User: How does this nanobody sit on its target, small ribosomal subunit protein bS6 from a Zixibacteria bacterium?

Target: MRTYELTFILNPNLDEETVSAEIKKIEDQIKSLNGKVLEIQPLGLRSLTYEIKKHRQGNYITIYYEAEPGVSTQIENTMKLNESILRFLTIVLRPSEYTRKEKEEKETPQPESSE

Starting nanobody: QVQLVESGGGLVQAGDSLRLACAASGIRSNFFNEGWFRQAPGKEREYIARISLIVGKTYYADSVKGRYTISRDNAKNTAYLQMNSLKPEDTANYYCAASRTIEKLESESEVDYWGQGTQVTVSS

Here is the predicted structure of the unmutated complex.
């Protein structure tokens, strides 16, 4: 199991329903490949360093997920075929680079069980 | 562990303005939607406004469109509802709401977290 940071940039002109469907497709594919989605961050509309597919802005979204090696390649191959996605980048994170956000939500059962 | 805390309710006169705040606390504020519902006496709770964090747009129920404005201060993790031109029929208990799913936040079944509510009373 490795932790991944997937950032992808959607066409800035998509409506909410389409953006939601695109995010859900990626989330569902991660889960179908036995991955675990940790967090989804809508980062908002941002300017691009250079024009991509005639757009000067993009809608940035980051997904943090855990999966076995090889899953990220399959996710990226699917995104390469998706005309709504302008760009994407996957980074493998060290455990310290993410775990700080997870701890408070996931620790509640351990104190009770040590009794 | 997520807590939503409303503030800013009170008694006002028709035609007045009032601003509600909803401070979110907790470990992860990865909401896709934040919004407001209200419940008038003897009525069911109704959706009034939301902000979609996945597209950065605001949406309003017809009953408040043009009079209410929802906004968000990301640094404070706080949503605001500016209510203008208040009418006696706006009298209700106002609830802030949030969702961690990507579905729209326009019905109670879509809400993951509720505040406790703040009363707004508009006298004629």

Reply: Every structure and binding effect here is a model's prediction, with no assay behind it. With each chain numbered sequentially, the nanobody's CDR2 surrounds target E16: R50 forms a salt bridge, S52 makes a hydrogen bond, and I54, V55 and Y59 pack against it. In CDR1, N30 rests on target E39, and F32 on target I40 and P42. CDR3's I102 meets the target's helix at S20 and K24.

User: Each round compares a nanobody swap with the best design so far, the reference. Which way does affinity move with I54M?

Reply: Predicted affinity stays about level, so the reference stands. Methionine keeps the backbone hydrogen bond to target N59 and the packing on E16 and V19, but leaves S20 and P42. The pose shifts, and binder I102 loses its hydrogen bond to target S20, at no evident net cost.

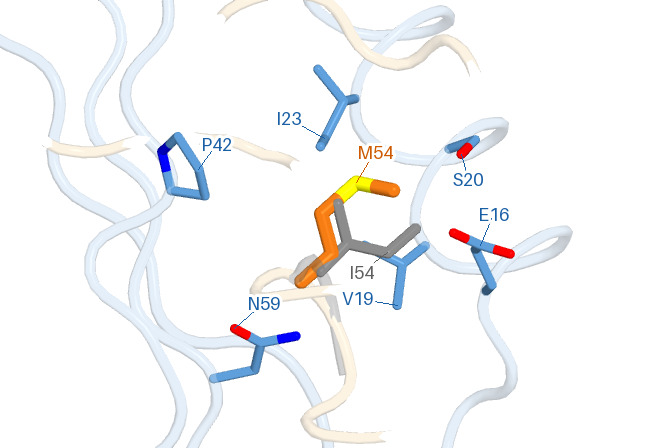
I54M, with the old side chain gray, the new one orange, and target E16, V19, S20, I23, P42 and N59 blue. Each close-up shows one of several predicted models, with close polar atoms joined by dashes; the discussion ignores those that don't recur across predictions.

User: Is binding lost with K104T?

Reply: Yes, predicted binding declines. This CDR3 lysine only grazes target E16, yet threonine leaves no reliable pose. Its positive charge may matter near that glutamate.

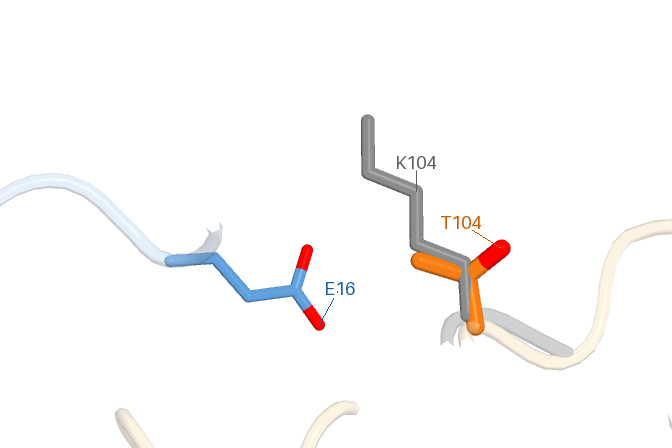
K104T overlaid on the reference pose, beside target E16.

User: Does I54V improve on the reference?

Reply: No, modelled binding is on a par, and isoleucine stays. In a shifted pose, the shorter valine gives up target E16 and S20 but retains V19, P42 and the backbone bond to N59. The position seems to tolerate different hydrophobic shapes.

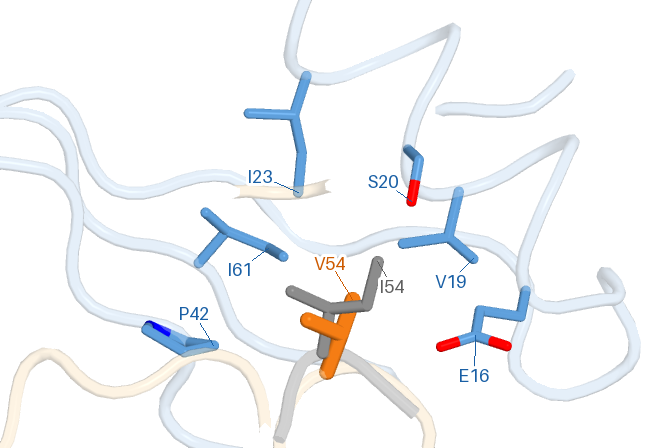
I54V among target E16, V19, S20, I23, P42 and I61.

User: Is R100F a help, a hindrance or neither?

Reply: A predicted hindrance. This CDR3 arginine has no consistent target contact, but with phenylalanine the nanobody cannot be placed confidently. The contacts don't explain why.

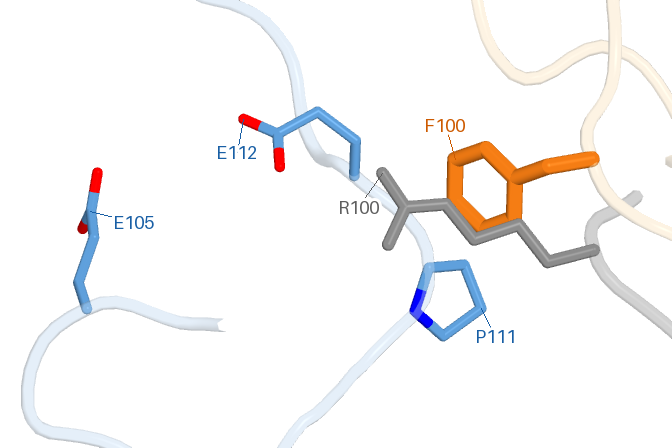
R100F with target E105, P111 and E112.

User: Does R50S make a better or a worse binder?

Reply: A worse one, as modelled. Serine is uncharged and too short to replace arginine's salt bridge to target E16, which probably explains why the pose becomes uncertain.

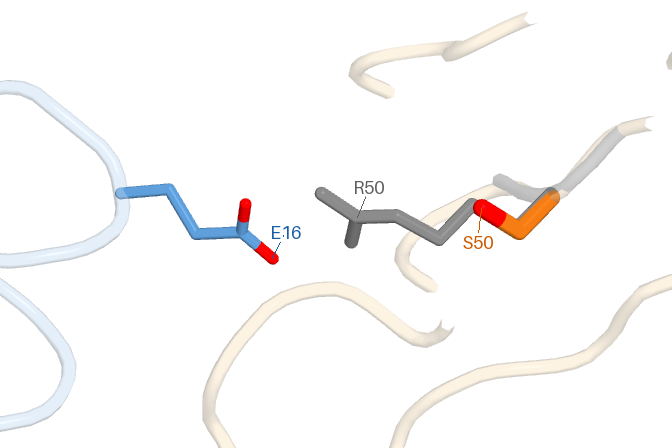
R50S overlaid on the reference pose, beside target E16.

User: Tell me if S52R compromises binding.

Reply: Yes, predicted binding is compromised. Serine hydrogen-bonds to target E16, whereas arginine yields no dependable pose. Although its charge suits glutamate, it may be too bulky here.

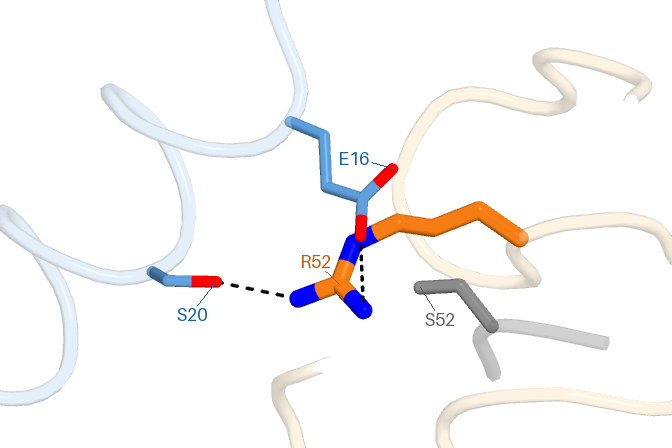
S52R with target E16 and S20.

User: Which way does affinity go with I102L?

Reply: Upward, in the prediction, making this the new reference. Leucine keeps the backbone hydrogen bond to target S20 and the contact with K24, while trading packing on S20 for I23. Branching farther from the backbone may help it reach that hydrophobic part of the helix.

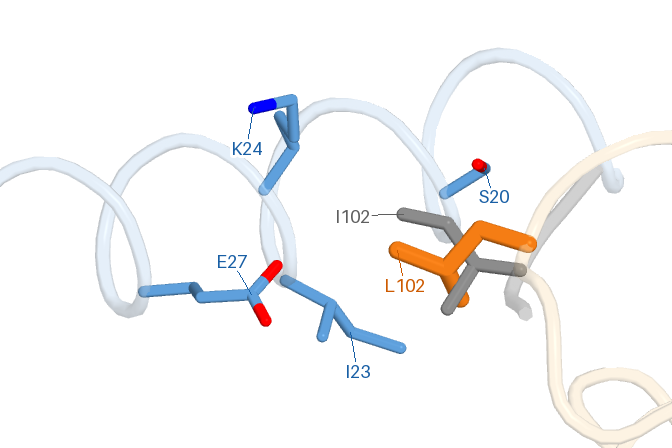
I102L beside target S20, I23, K24 and E27.

User: Does V55T cost any binding?

Reply: Yes, computed binding falls sharply. Valine lies against target E16 and V19, while threonine gives no convincing pose. Their shapes are similar, so the likely problem is a polar hydroxyl replacing a methyl against hydrophobic V19.

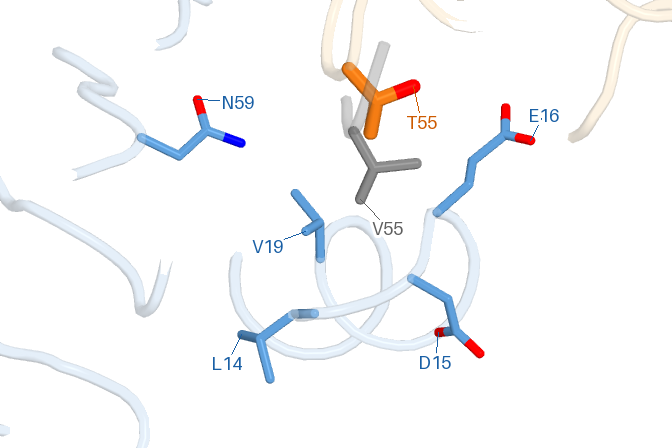
V55T among target L14, D15, E16, V19 and N59.

User: Is L105G an improvement?

Reply: No, predicted binding is comparable, so leucine stays. The pose moves, but neither residue makes a lasting target contact from this CDR3 position.

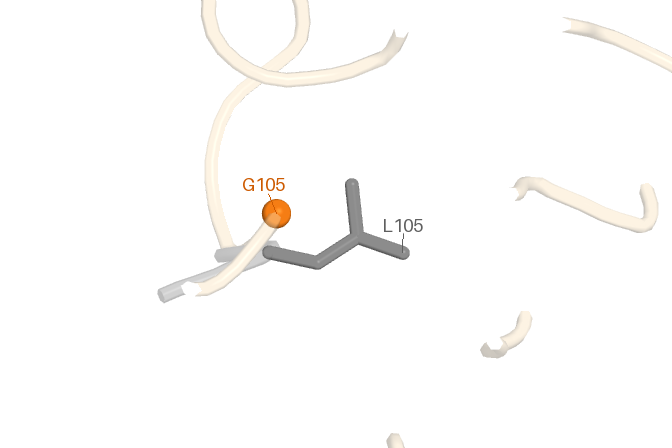
L105G with the binders overlaid and no target residue close enough to draw.

User: What is the verdict on N33Y?

Reply: A major hindrance to modelled binding. This CDR1 asparagine only brushes target E16, and tyrosine leaves the pose unresolved. A large ring might crowd the binder residues gathered around that glutamate.

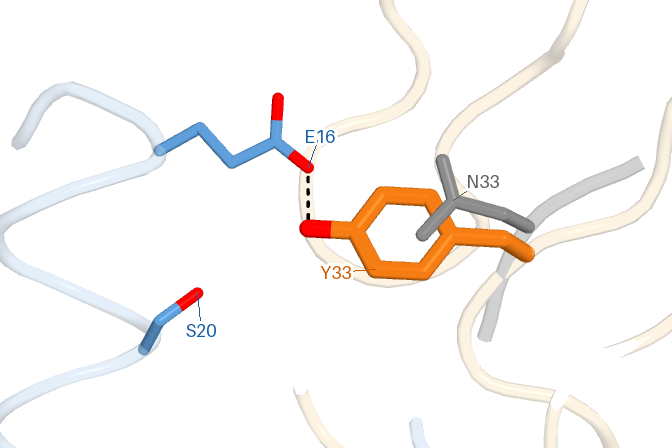
N33Y with target E16 and S20.

User: Is the binder better or worse with F31V?

Reply: It is predicted to be better, and the swap joins I102L in the reference. Phenylalanine skims target P42, while valine has no steady contact. Elsewhere, binder N30 trades a hydrogen bond to target E39 for one to the backbone of I40, binder E103 gains a salt bridge to target K24, and binder I54 comes off target P42. The benefit looks indirect, perhaps from letting the loops settle differently.

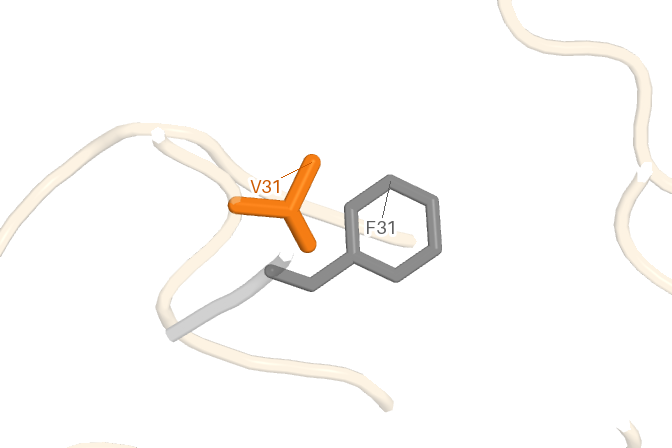
F31V, with no target residue in drawing range.

User: Does Y59S compromise binding?

Reply: Yes, severely, by prediction. In the reference, tyrosine touches target E16 only lightly, and serine holds no contact. The pose shifts: binder S52 loses its hydrogen bond and packing with target E16, and binder E103 its bridge to target K24, although binder N30 gains a backbone-to-backbone bond with target I40. The ring may brace the arrangement around E16.

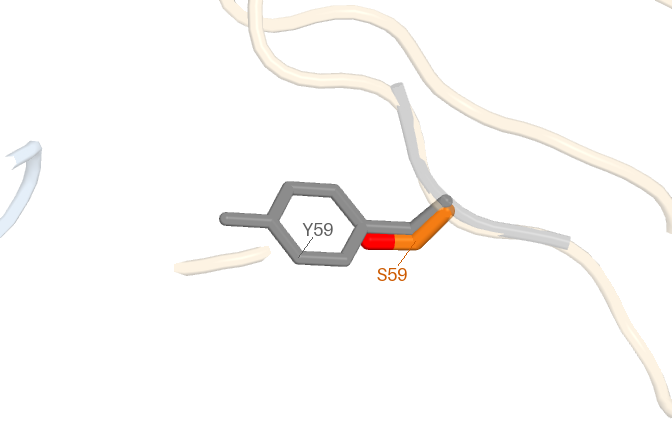
Y59S with the binders overlaid and no target residue near enough to show.

User: Where does R50P send affinity?

Reply: Steeply downward, as computed. The salt bridge to target E16 goes, and no trustworthy pose remains. Both replacements tried here remove the charge, and proline may also distort the backbone.

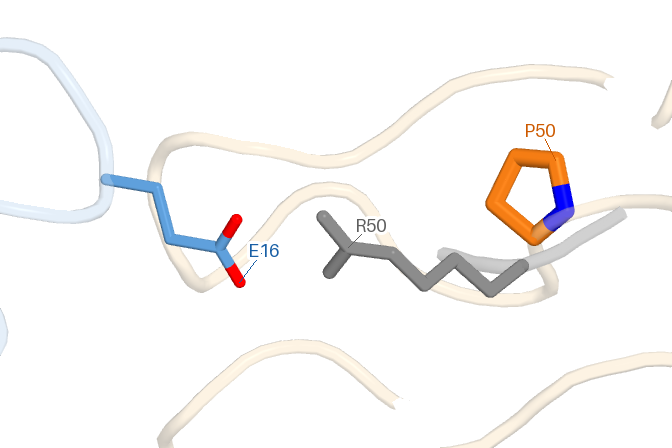
R50P overlaid on the reference pose, beside target E16.

User: Is binding lost with G56S?

Reply: No, a gain is predicted, and the reference takes on the swap. Glycine has no stable target contact, whereas serine lightly meets target strand residues G44 and L45. That small added surface, or a less flexible CDR2, could account for it.

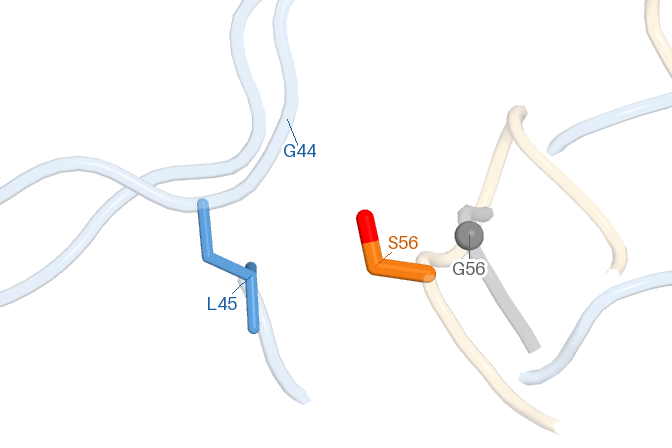
G56S beside target G44 and L45.

User: Does L53Y improve on that reference?

Reply: Yes, expected binding improves, and tyrosine is carried forward. Leucine scarcely reaches target P42, but tyrosine packs against it. Aromatic rings pair well with proline, which plausibly outweighs binder S52's lost packing on target E16.

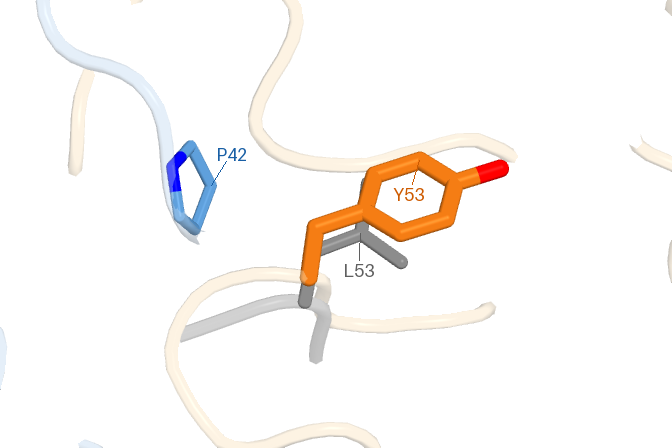
L53Y beside target P42.

User: On this reference, is L105G a help, a hindrance or neither?

Reply: A large predicted hindrance. Leucine still has no regular target contact, yet glycine now leaves no credible pose. Contacts don't explain the difference from the earlier neutral result, though the intervening swaps may make CDR3 flexibility more costly.

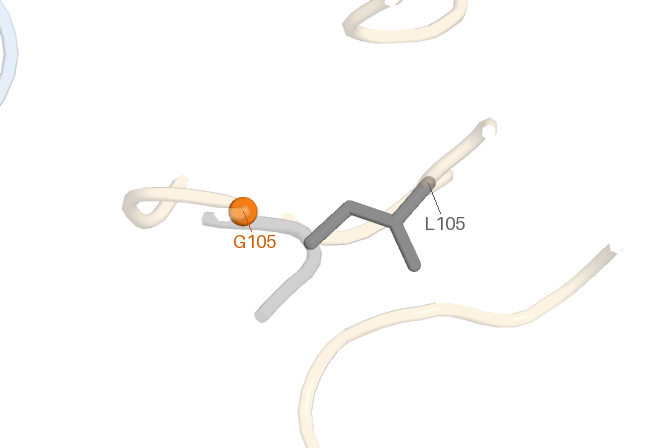
L105G, with no target residue close enough to draw.

User: Which design is best overall?

Reply: The one carrying F31V, L53Y, G56S and I102L. It is predicted to bind far better than the start, with a confidently modelled interface.

Final nanobody: QVQLVESGGGLVQAGDSLRLACAASGIRSNVFNEGWFRQAPGKEREYIARISYIVSKTYYADSVKGRYTISRDNAKNTAYLQMNSLKPEDTANYYCAASRTLEKLESESEVDYWGQGTQVTVSS

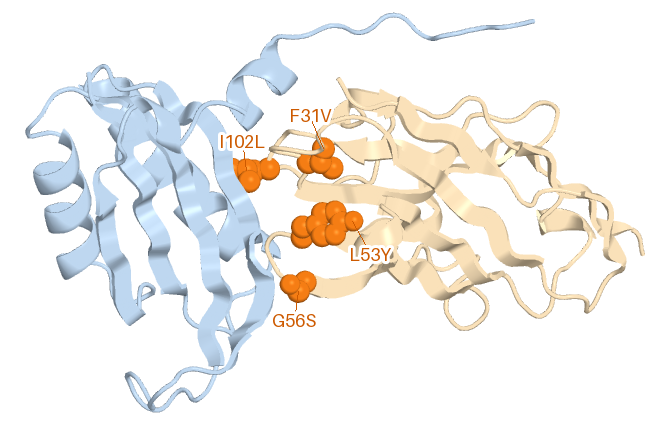
The final complex, with the target pale blue, the binder pale orange and the changed side chains as orange spheres.

User: What does this target want from a binder?

Reply: The predictions favor surrounding target E16 with the binder's positive R50, small hydrogen-bonding S52 and aromatic Y59. Along the same helix they favor hydrophobic side chains: binder V55 against target V19, and binder L102 against target I23 and K24. Binder position 54 bonds through its backbone to target N59 and, in the starting design, accepts isoleucine, methionine or valine.

Toward the target's strand, they favor aromatic binder Y53 on target P42, small S56 near target G44 and L45, and valine over phenylalanine at binder position 31. Binder N30 and F32 also contact this strand, though no swap tests them.

They disfavor removing the binder's positive charges at 50, 100 or 104, adding bulk at 33 or 52, making 55 polar, or shrinking 59 to serine. Glycine at 105 is also risky: a swap that looks harmless in one design can be costly in another.